# Nanobody variants against a polymerase nucleotidyl transferase domain-containing protein

The target is a polymerase nucleotidyl transferase domain-containing protein from the Terrabacteria group.

Target sequence: MAKIQNMKRDEAIAILTTYHESLKGFGVKSLFIFGSVARNEARLDSDVDLLVEFDKPVGLFTFIRLQRYLESILGCSVDLGTPDSVKSYLQDSVFKDVIRAI

Starting nanobody, numbered sequentially: QLQLVESGGGLVQAGGSLRLSCTASGSVLRMGWFRQGPGKEREFVAYIIWEVGYTYYADSVKGRFTISRDNAKNTLYLQMNSLKSEDTAVYYCAARSQGSSSAFDVWGKGTRVTVSS

Co-folded model of the target and the binder:
């Protein structure tokens, strides 16, 4: 299988920015990209790694609805977490690459 | 179960044009086209993110092929212009469904395109 160009970092940011008002409707305050997409190393089967901050705490259903919405607009699987849920041994690697999208 | 049905293949002279269609029986996150020429491995042609319409093309077809979709008909298109003999292949429609771990998890049976010199 020849290598297939996946979504680049700037393309992911452009999509997220375009849909910014819809994301505010889920209570999103901030959204960050990290991992392989942030480094422009993503493969076509890669997840898009995102961290979300909310204006107020949200329930599980809202969190899952947001994840599915992000998957629909990005066209691929999304690994969604919150910044305070990142385990300490991963903080350096996660936050080294992190880029604010919203 | 999600199914994909391609159509529009045929014989065309070099420099000509052809439009392929692919109808999906259900919801998709992304759809695309792949092709396999005689004695070659299957190669990527183009894909589209279904909801937002963002498109990506292989370098070999950029500027000559246009991928598009019609949400109402749940149908994917590939407009192929300025066709060359190296475009001769079986063209496969492919999709990524919700919850899949694969880049494309559903495939059509293919439609043959022959470009004659």
């Amino acid at each position: 299988m020849a290598k297939i160009q996946n979504m680049k970092r700037d393309e992911a940011i452009a999509i997220l920015t375009t849909y910014h008002e819809s994301l505010k409707g889920f209570g999103v305050k901030s959204l960050f990209i990290f991992g392989s997409v942030a480094r422009n190393e993503a493969r076509l089967d890669s997840d898009v790694d995102l961290l979300v901050e909310f204006d107020k705490p949200v329930g599980l259903f809202t969190f899952i609805r947001l994840q599915r919405y992000l998957e629909s607009i990005l066209g691929c699987s999304v690994d969604l977490g919150t910044p305070d849920s990142v385990k300490s041994y991963l903080q350096d690697s996660v936050f080294k690459d992190v880029i604010r999208a919203i | 179960q999600l199914q994909l049905v391609e159509s529009g293949g045929g014989l065309v002279q070099a420099g000509g044009s052809l439009r392929l269609s692919c109808t999906a029986s259900g919801s998709v996150l992304r759809m695309g086209w792949f092709r396999q020429g005689p004695g070659k491995e299957r190669e990527f042609v183009a894909y589209i993110i279904w909801e937002v319409g963002y498109t990506y093309y292989a370098d070999s077809v950029k500027g000559r092929f246009t991928i598009s979709r019609d949400n109402a008909k749940n149908t994917l298109y590939l407009q192929m212009n300025s066709l060359k003999s190296e475009d001769t292949a079986v063209y496969y429609c492919a999709a990524r469904s919700q919850g899949s771990s694969s880049a494309f998890d559903v495939w059509g049976k293919g439609t043959r395109v022959t470009v004659s010199s």

All structures and outcomes are computed predictions, untested by experiment.

## 1. p.Arg30Asn and p.Arg96Lys

This variant is expected to be a much weaker binder than its parent, the starting design. In the parent, binder Arg30 rests on target Leu44 and hydrogen-bonds to the Gly75 backbone, while binder Arg96 meets target Cys76 and bonds to Ser77. The variant cannot be placed reliably, and neither substitution can be blamed alone.

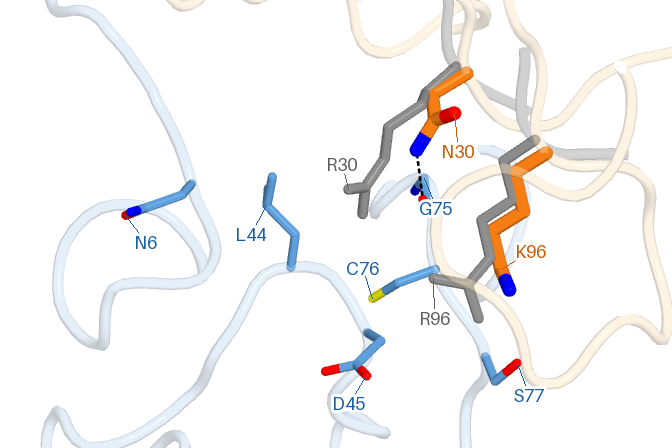
Binder p.Arg30Asn and p.Arg96Lys, with old side chains gray, new ones orange, and target residues including Leu44, Gly75 and Ser77 blue. Here and below, any dashes link polar atoms that lie close in one sampled model; only those that persist from model to model count as bonds in the text.

## 2. p.Ile49Leu and p.Gln98Arg

Together these substitutions are predicted to be very helpful, and the variant becomes the parent. Binder Ile49 lies against target Leu74 and Gly75, whereas leucine brushes a wider, mostly nonpolar patch. Binder Arg98 replaces a hydrogen bond to target Glu71 with a salt bridge, and bonds to Ser72 and the Arg68 backbone. These gains may outweigh the like charge of target Arg68 and the bonds lost by binder Arg30 and Ser100, although either substitution could be responsible.

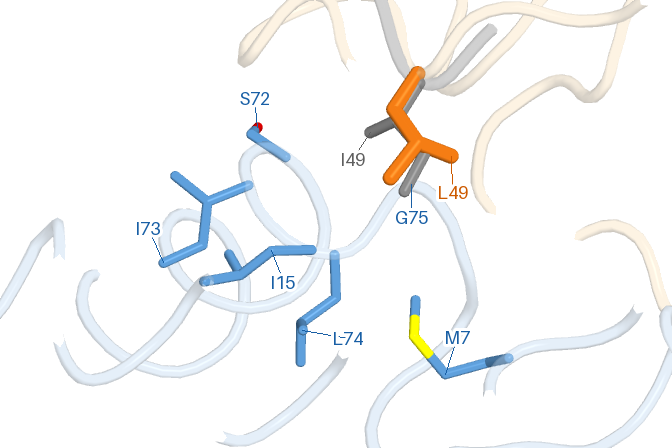
Binder p.Ile49Leu among target Met7, Ile15, Ile73, Leu74 and Gly75.

## 3. p.Leu49Phe and p.Ser102His

A much weaker binder is expected. In the parent, Leu49 only grazes the nonpolar patch, and Ser102 lightly touches target Asp45. Larger rings may crowd these sites, but no dependable structure is available to show it.

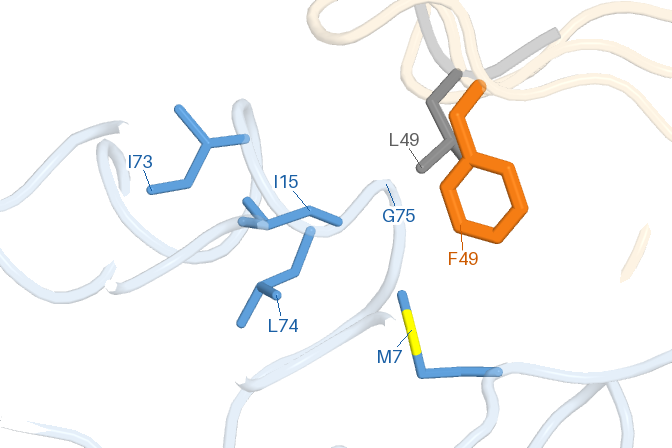
Binder p.Leu49Phe near target Met7, Ile15 and Leu74.

## 4. p.Tyr47Phe and p.Arg98Gly

This pair is predicted to be very harmful. Binder Tyr47 contacts target Ile4 and Leu44 and hydrogen-bonds to the Gln5 backbone. Phenylalanine lacks its hydroxyl, and glycine at binder position 98 cannot form the salt bridge to target Glu71. Either loss could matter, as the variant's placement is uncertain.

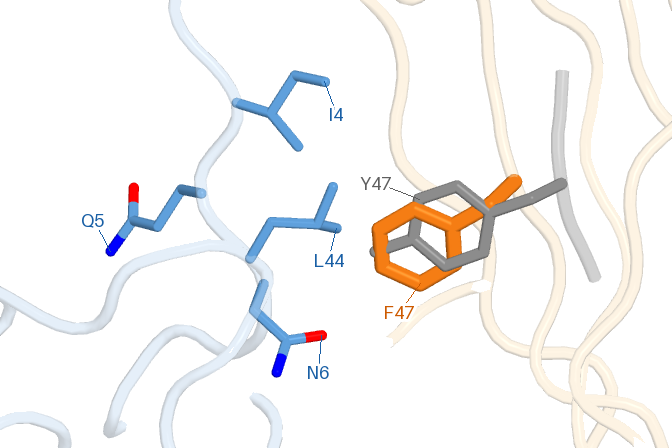
Binder p.Tyr47Phe beside target Ile4, Gln5 and Leu44.

## 5. p.Tyr47Thr and p.Tyr56Thr

The double threonine variant is expected to bind far more weakly. Binder Tyr56 lies against target Gln5 and Glu11 and hydrogen-bonds to the latter, complementing binder Tyr47 along the target's N-terminal segment. No reliable complex is obtained, but threonine is probably too short to replace either the rings or their hydroxyls.

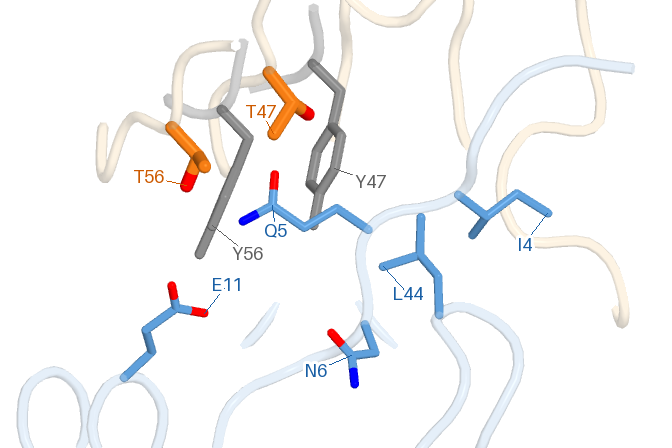
Binder p.Tyr47Thr and p.Tyr56Thr with target Ile4, Gln5, Glu11 and Leu44.

## 6. p.Arg96Ser

On its own, this substitution is predicted to be very harmful. Binder Arg96 hydrogen-bonds to target Ser77, whereas serine makes no lasting contact. The bond from binder Arg98 to target Ser72 also disappears. Position 96 appears to need a donor long enough to reach the target loop.

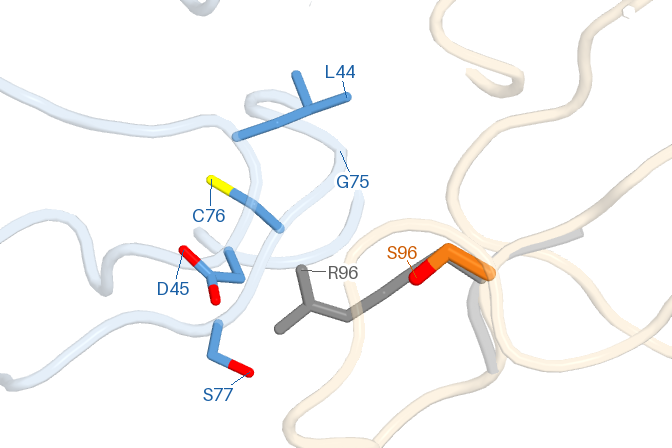
Binder p.Arg96Ser opposite target Gly75, Cys76 and Ser77.

## 7. p.Leu29His and p.Tyr54Ile

These substitutions are expected to give a much weaker binder. Binder Leu29 covers target Glu71, Gly75 and Cys76, and binder Tyr54 leans on target Ile15. A polar histidine or a branched isoleucine may fit these surfaces poorly, but the modelled complex is too uncertain to tell.

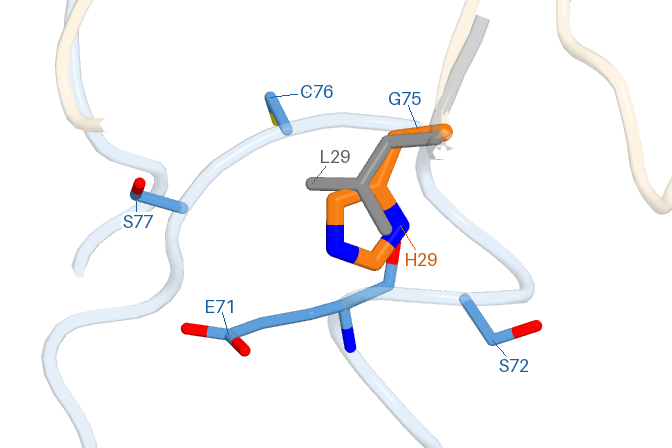
Binder p.Leu29His near target Glu71, Gly75 and Cys76.

## 8. p.Glu51Val

This substitution is predicted to be helpful and is carried forward. Binder Val51 sits against target Ser72 and Ile73, as glutamate does, and binder Phe34 loses contact with target Met1, so the contacts alone do not explain the gain. Plausibly, valine avoids the cost of partly burying a charge beside target Ile73.

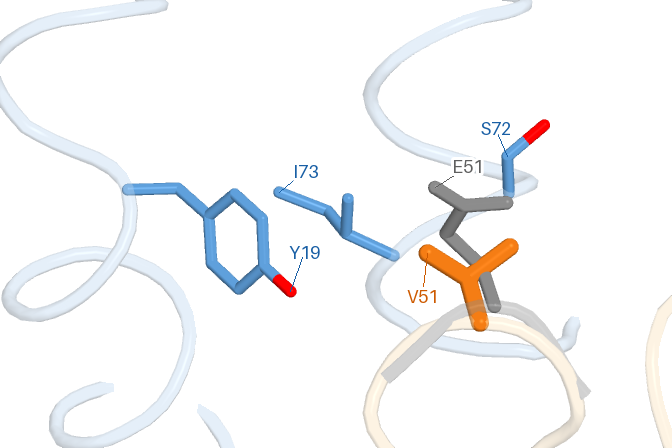
Binder p.Glu51Val with target Tyr19, Ser72 and Ile73.

## 9. p.Tyr56Thr and p.Arg96His

Relative to the new parent, a far weaker binder is expected. Binder Thr56 loses the tyrosine's hold on target Gln5 and Glu11, and binder His96 skims target Ser77 without bonding to it. Binder Arg30 moves from target Leu44 to the Gly75 backbone and binder Ser100 gains a bond to target Ser77, apparently without compensating.

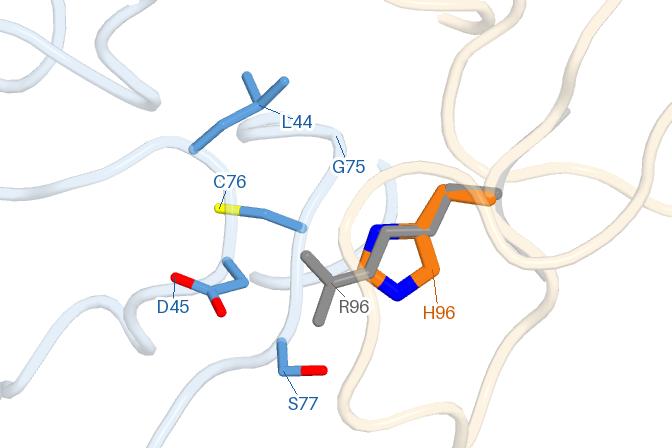
Binder p.Arg96His facing target Gly75, Cys76 and Ser77.

## 10. p.Arg30Tyr and p.Ser101Ala

The combination is predicted to be very harmful. Binder Arg30 lies along target Leu44 and bonds to its backbone, whereas tyrosine only brushes Leu44 and Gly75. Binder position 101 stays in marginal contact with target Asp45. Binder Leu29 and Arg98 also lose contacts with the target helix, suggesting a wider disturbance.

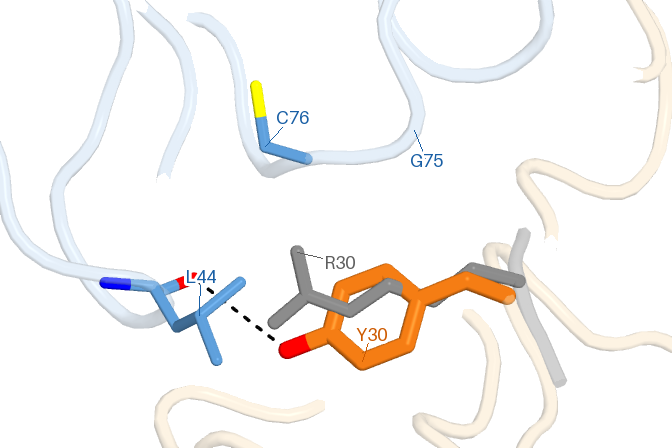
Binder p.Arg30Tyr beside target Leu44, Gly75 and Cys76.

## 11. p.Arg30Ser

This change alone is expected to make a much weaker binder. Serine gives up both the packing and the backbone hydrogen bond at target Leu44, and merely grazes Gly75. Binder Arg96 picks up a bond to that backbone, which seems insufficient to replace the long side chain at position 30.

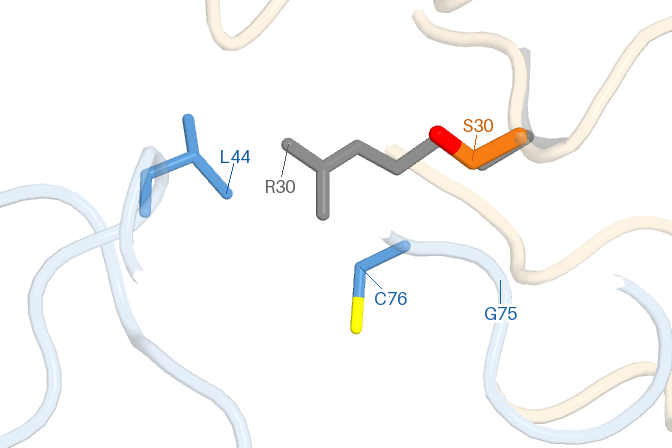
Binder p.Arg30Ser with target Leu44, Gly75 and Cys76.

## 12. p.Arg30Lys and p.Ser101Arg

This pair is predicted to be harmful, though less so than serine at position 30. Binder Lys30 keeps the bond to the target Leu44 backbone but not the packing, which may require arginine's flat guanidinium group. Binder Arg101, like serine, hardly reaches target Asp45, and binder Phe34 loses target Ile4. The substitutions' effects cannot be separated.

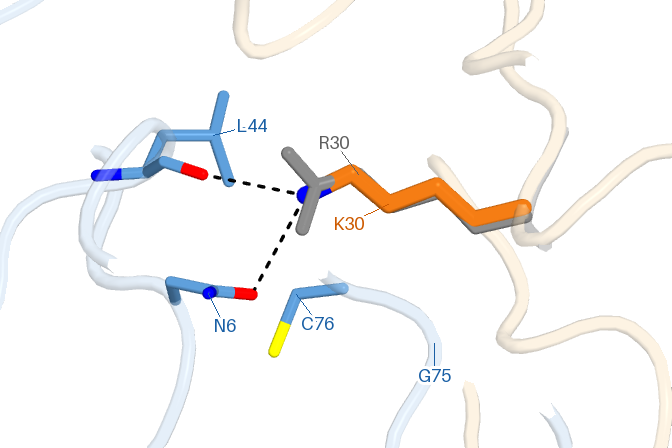
Binder p.Arg30Lys near target Asn6, Leu44 and Gly75.

## 13. p.Tyr54Trp and p.Phe104Pro

The variant is expected to bind much more weakly. Binder Trp54 extends the tyrosine's contact with target Ile15 to Glu11 and Ala14. However, binder Pro104 loses phenylalanine's light touch on target Leu44, and binder Arg30 and Tyr47 no longer pack there. Uncovering this leucine may cost more than the larger ring offers.

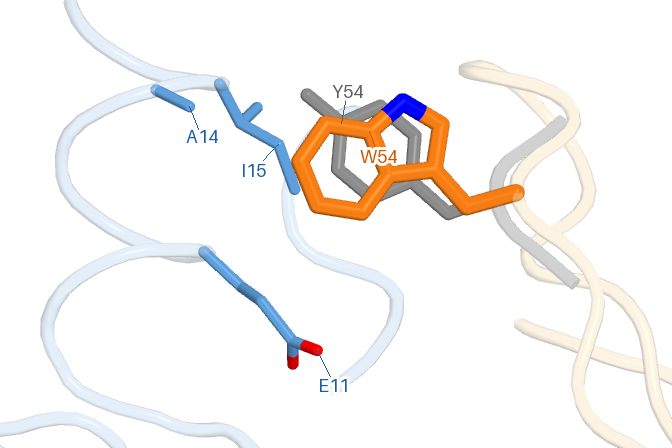
Binder p.Tyr54Trp against target Glu11, Ala14 and Ile15.

## 14. p.Arg96Gln and p.Arg98Leu

Replacing both arginines this way is predicted to be very harmful. Leucine cannot reproduce the polar bonds of binder Arg98 to target Arg68, Glu71 and Ser72, and binder Gln96 may fall short of target Ser77. This reasoning rests on the parent, because the variant has no trustworthy binding geometry.

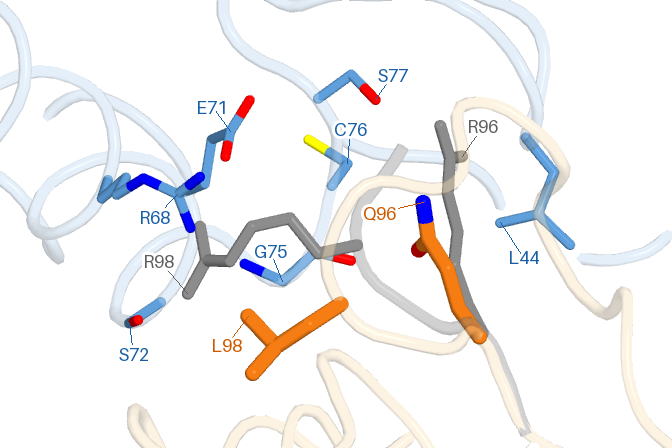
Binder p.Arg96Gln and p.Arg98Leu laid onto the parent's pose, with target Arg68, Glu71, Ser72 and Ser77.

## 15. p.Arg96Ile and p.Arg98Lys

A far weaker binder is the expected result. Binder Ile96 loses the bond to target Ser77 and only grazes Gly75. Binder Lys98 makes no persistent contact, so positive charge alone seems not to secure the helix. Binder Arg30 also shifts from target Leu44 to the Leu74 and Gly75 backbones.

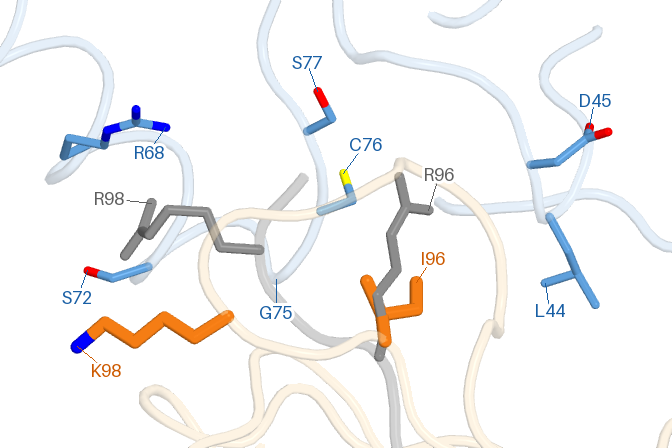
Binder p.Arg96Ile and p.Arg98Lys with target Arg68, Ser72, Gly75 and Ser77.

## 16. p.Arg96Lys and p.Arg98Gln

This variant is expected to be a stronger binder and becomes the parent. Binder Lys96 preserves the bond to target Ser77 and adds packing on Cys76. Binder Gln98, the starting residue, gives up the salt bridge but hydrogen-bonds to target Glu71 and Arg68, probably relieving repulsion from the latter. Binder Arg30 and Ser100 regain their bonds to target Gly75 and Ser77, respectively. The tolerance of lysine here suggests that p.Arg30Asn is the main liability in variant 1.

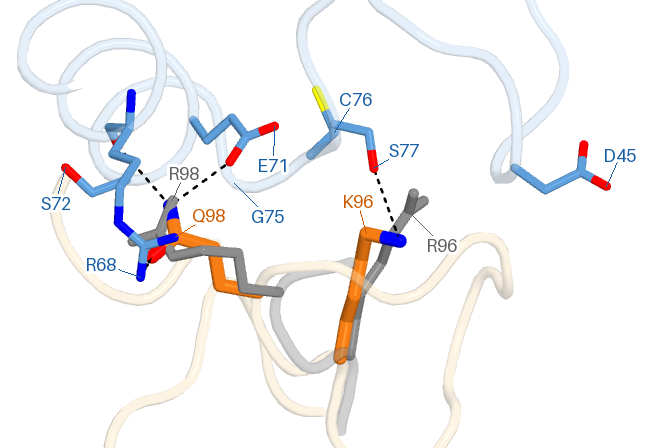
Binder p.Arg96Lys and p.Arg98Gln with target Arg68, Glu71, Cys76 and Ser77.

## 17. p.Val52Ile and p.Phe104Tyr

These conservative substitutions are predicted to be very harmful. Binder Ile52 retains valine's contacts with target Ile15, Tyr19 and Ile73, while binder Tyr104 only skims target Leu44, where phenylalanine packs. Binder Leu29, Arg30 and Phe44 also lose interactions. Added bulk at either site may displace the nanobody.

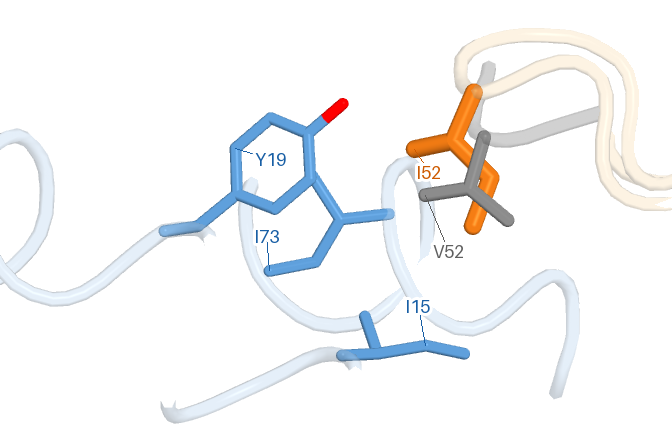
Binder p.Val52Ile among target Ile15, Tyr19 and Ile73.

## Final design and target preferences

Variant 16 ranks highest and is expected to be a much stronger binder than the starting design. It carries p.Ile49Leu, p.Glu51Val and p.Arg96Lys.

Final sequence: QLQLVESGGGLVQAGGSLRLSCTASGSVLRMGWFRQGPGKEREFVAYILWVVGYTYYADSVKGRFTISRDNAKNTLYLQMNSLKSEDTAVYYCAAKSQGSSSAFDVWGKGTRVTVSS

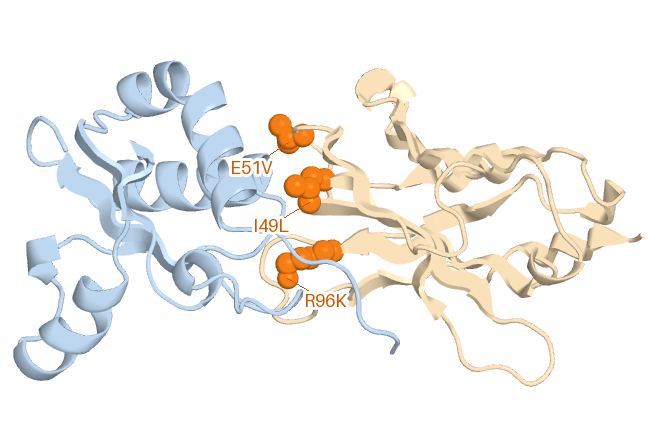
The final complex, with the target pale blue, the binder pale orange, and side chains that differ from the start as orange spheres.

The predictions favor long hydrogen-bond donors facing the target's loops: arginine at binder position 30 for target Leu44 and Gly75, and lysine or arginine at 96 for target Ser77. At binder position 98, glutamine suits the opposite charges of target Arg68 and Glu71, and arginine is also accommodated.

Modest aliphatic side chains are favored at binder positions 29, 49, 51 and 52, around the helix end at target Ile73. Binder Tyr47, Tyr54 and Tyr56 cover the target's N-terminal region, with phenylalanines at 34 and 44 on target Ile4 and at 104 on target Leu44. Only positions 30, 51 and 96 are varied alone, so the other preferences are less certain.

The predictions argue against short side chains at binder positions 30 and 96 and glutamate at 51. More tentatively, they disfavor trimming the tyrosines, adding bulk at binder positions 49 or 52, and loosening the packing around target Leu44.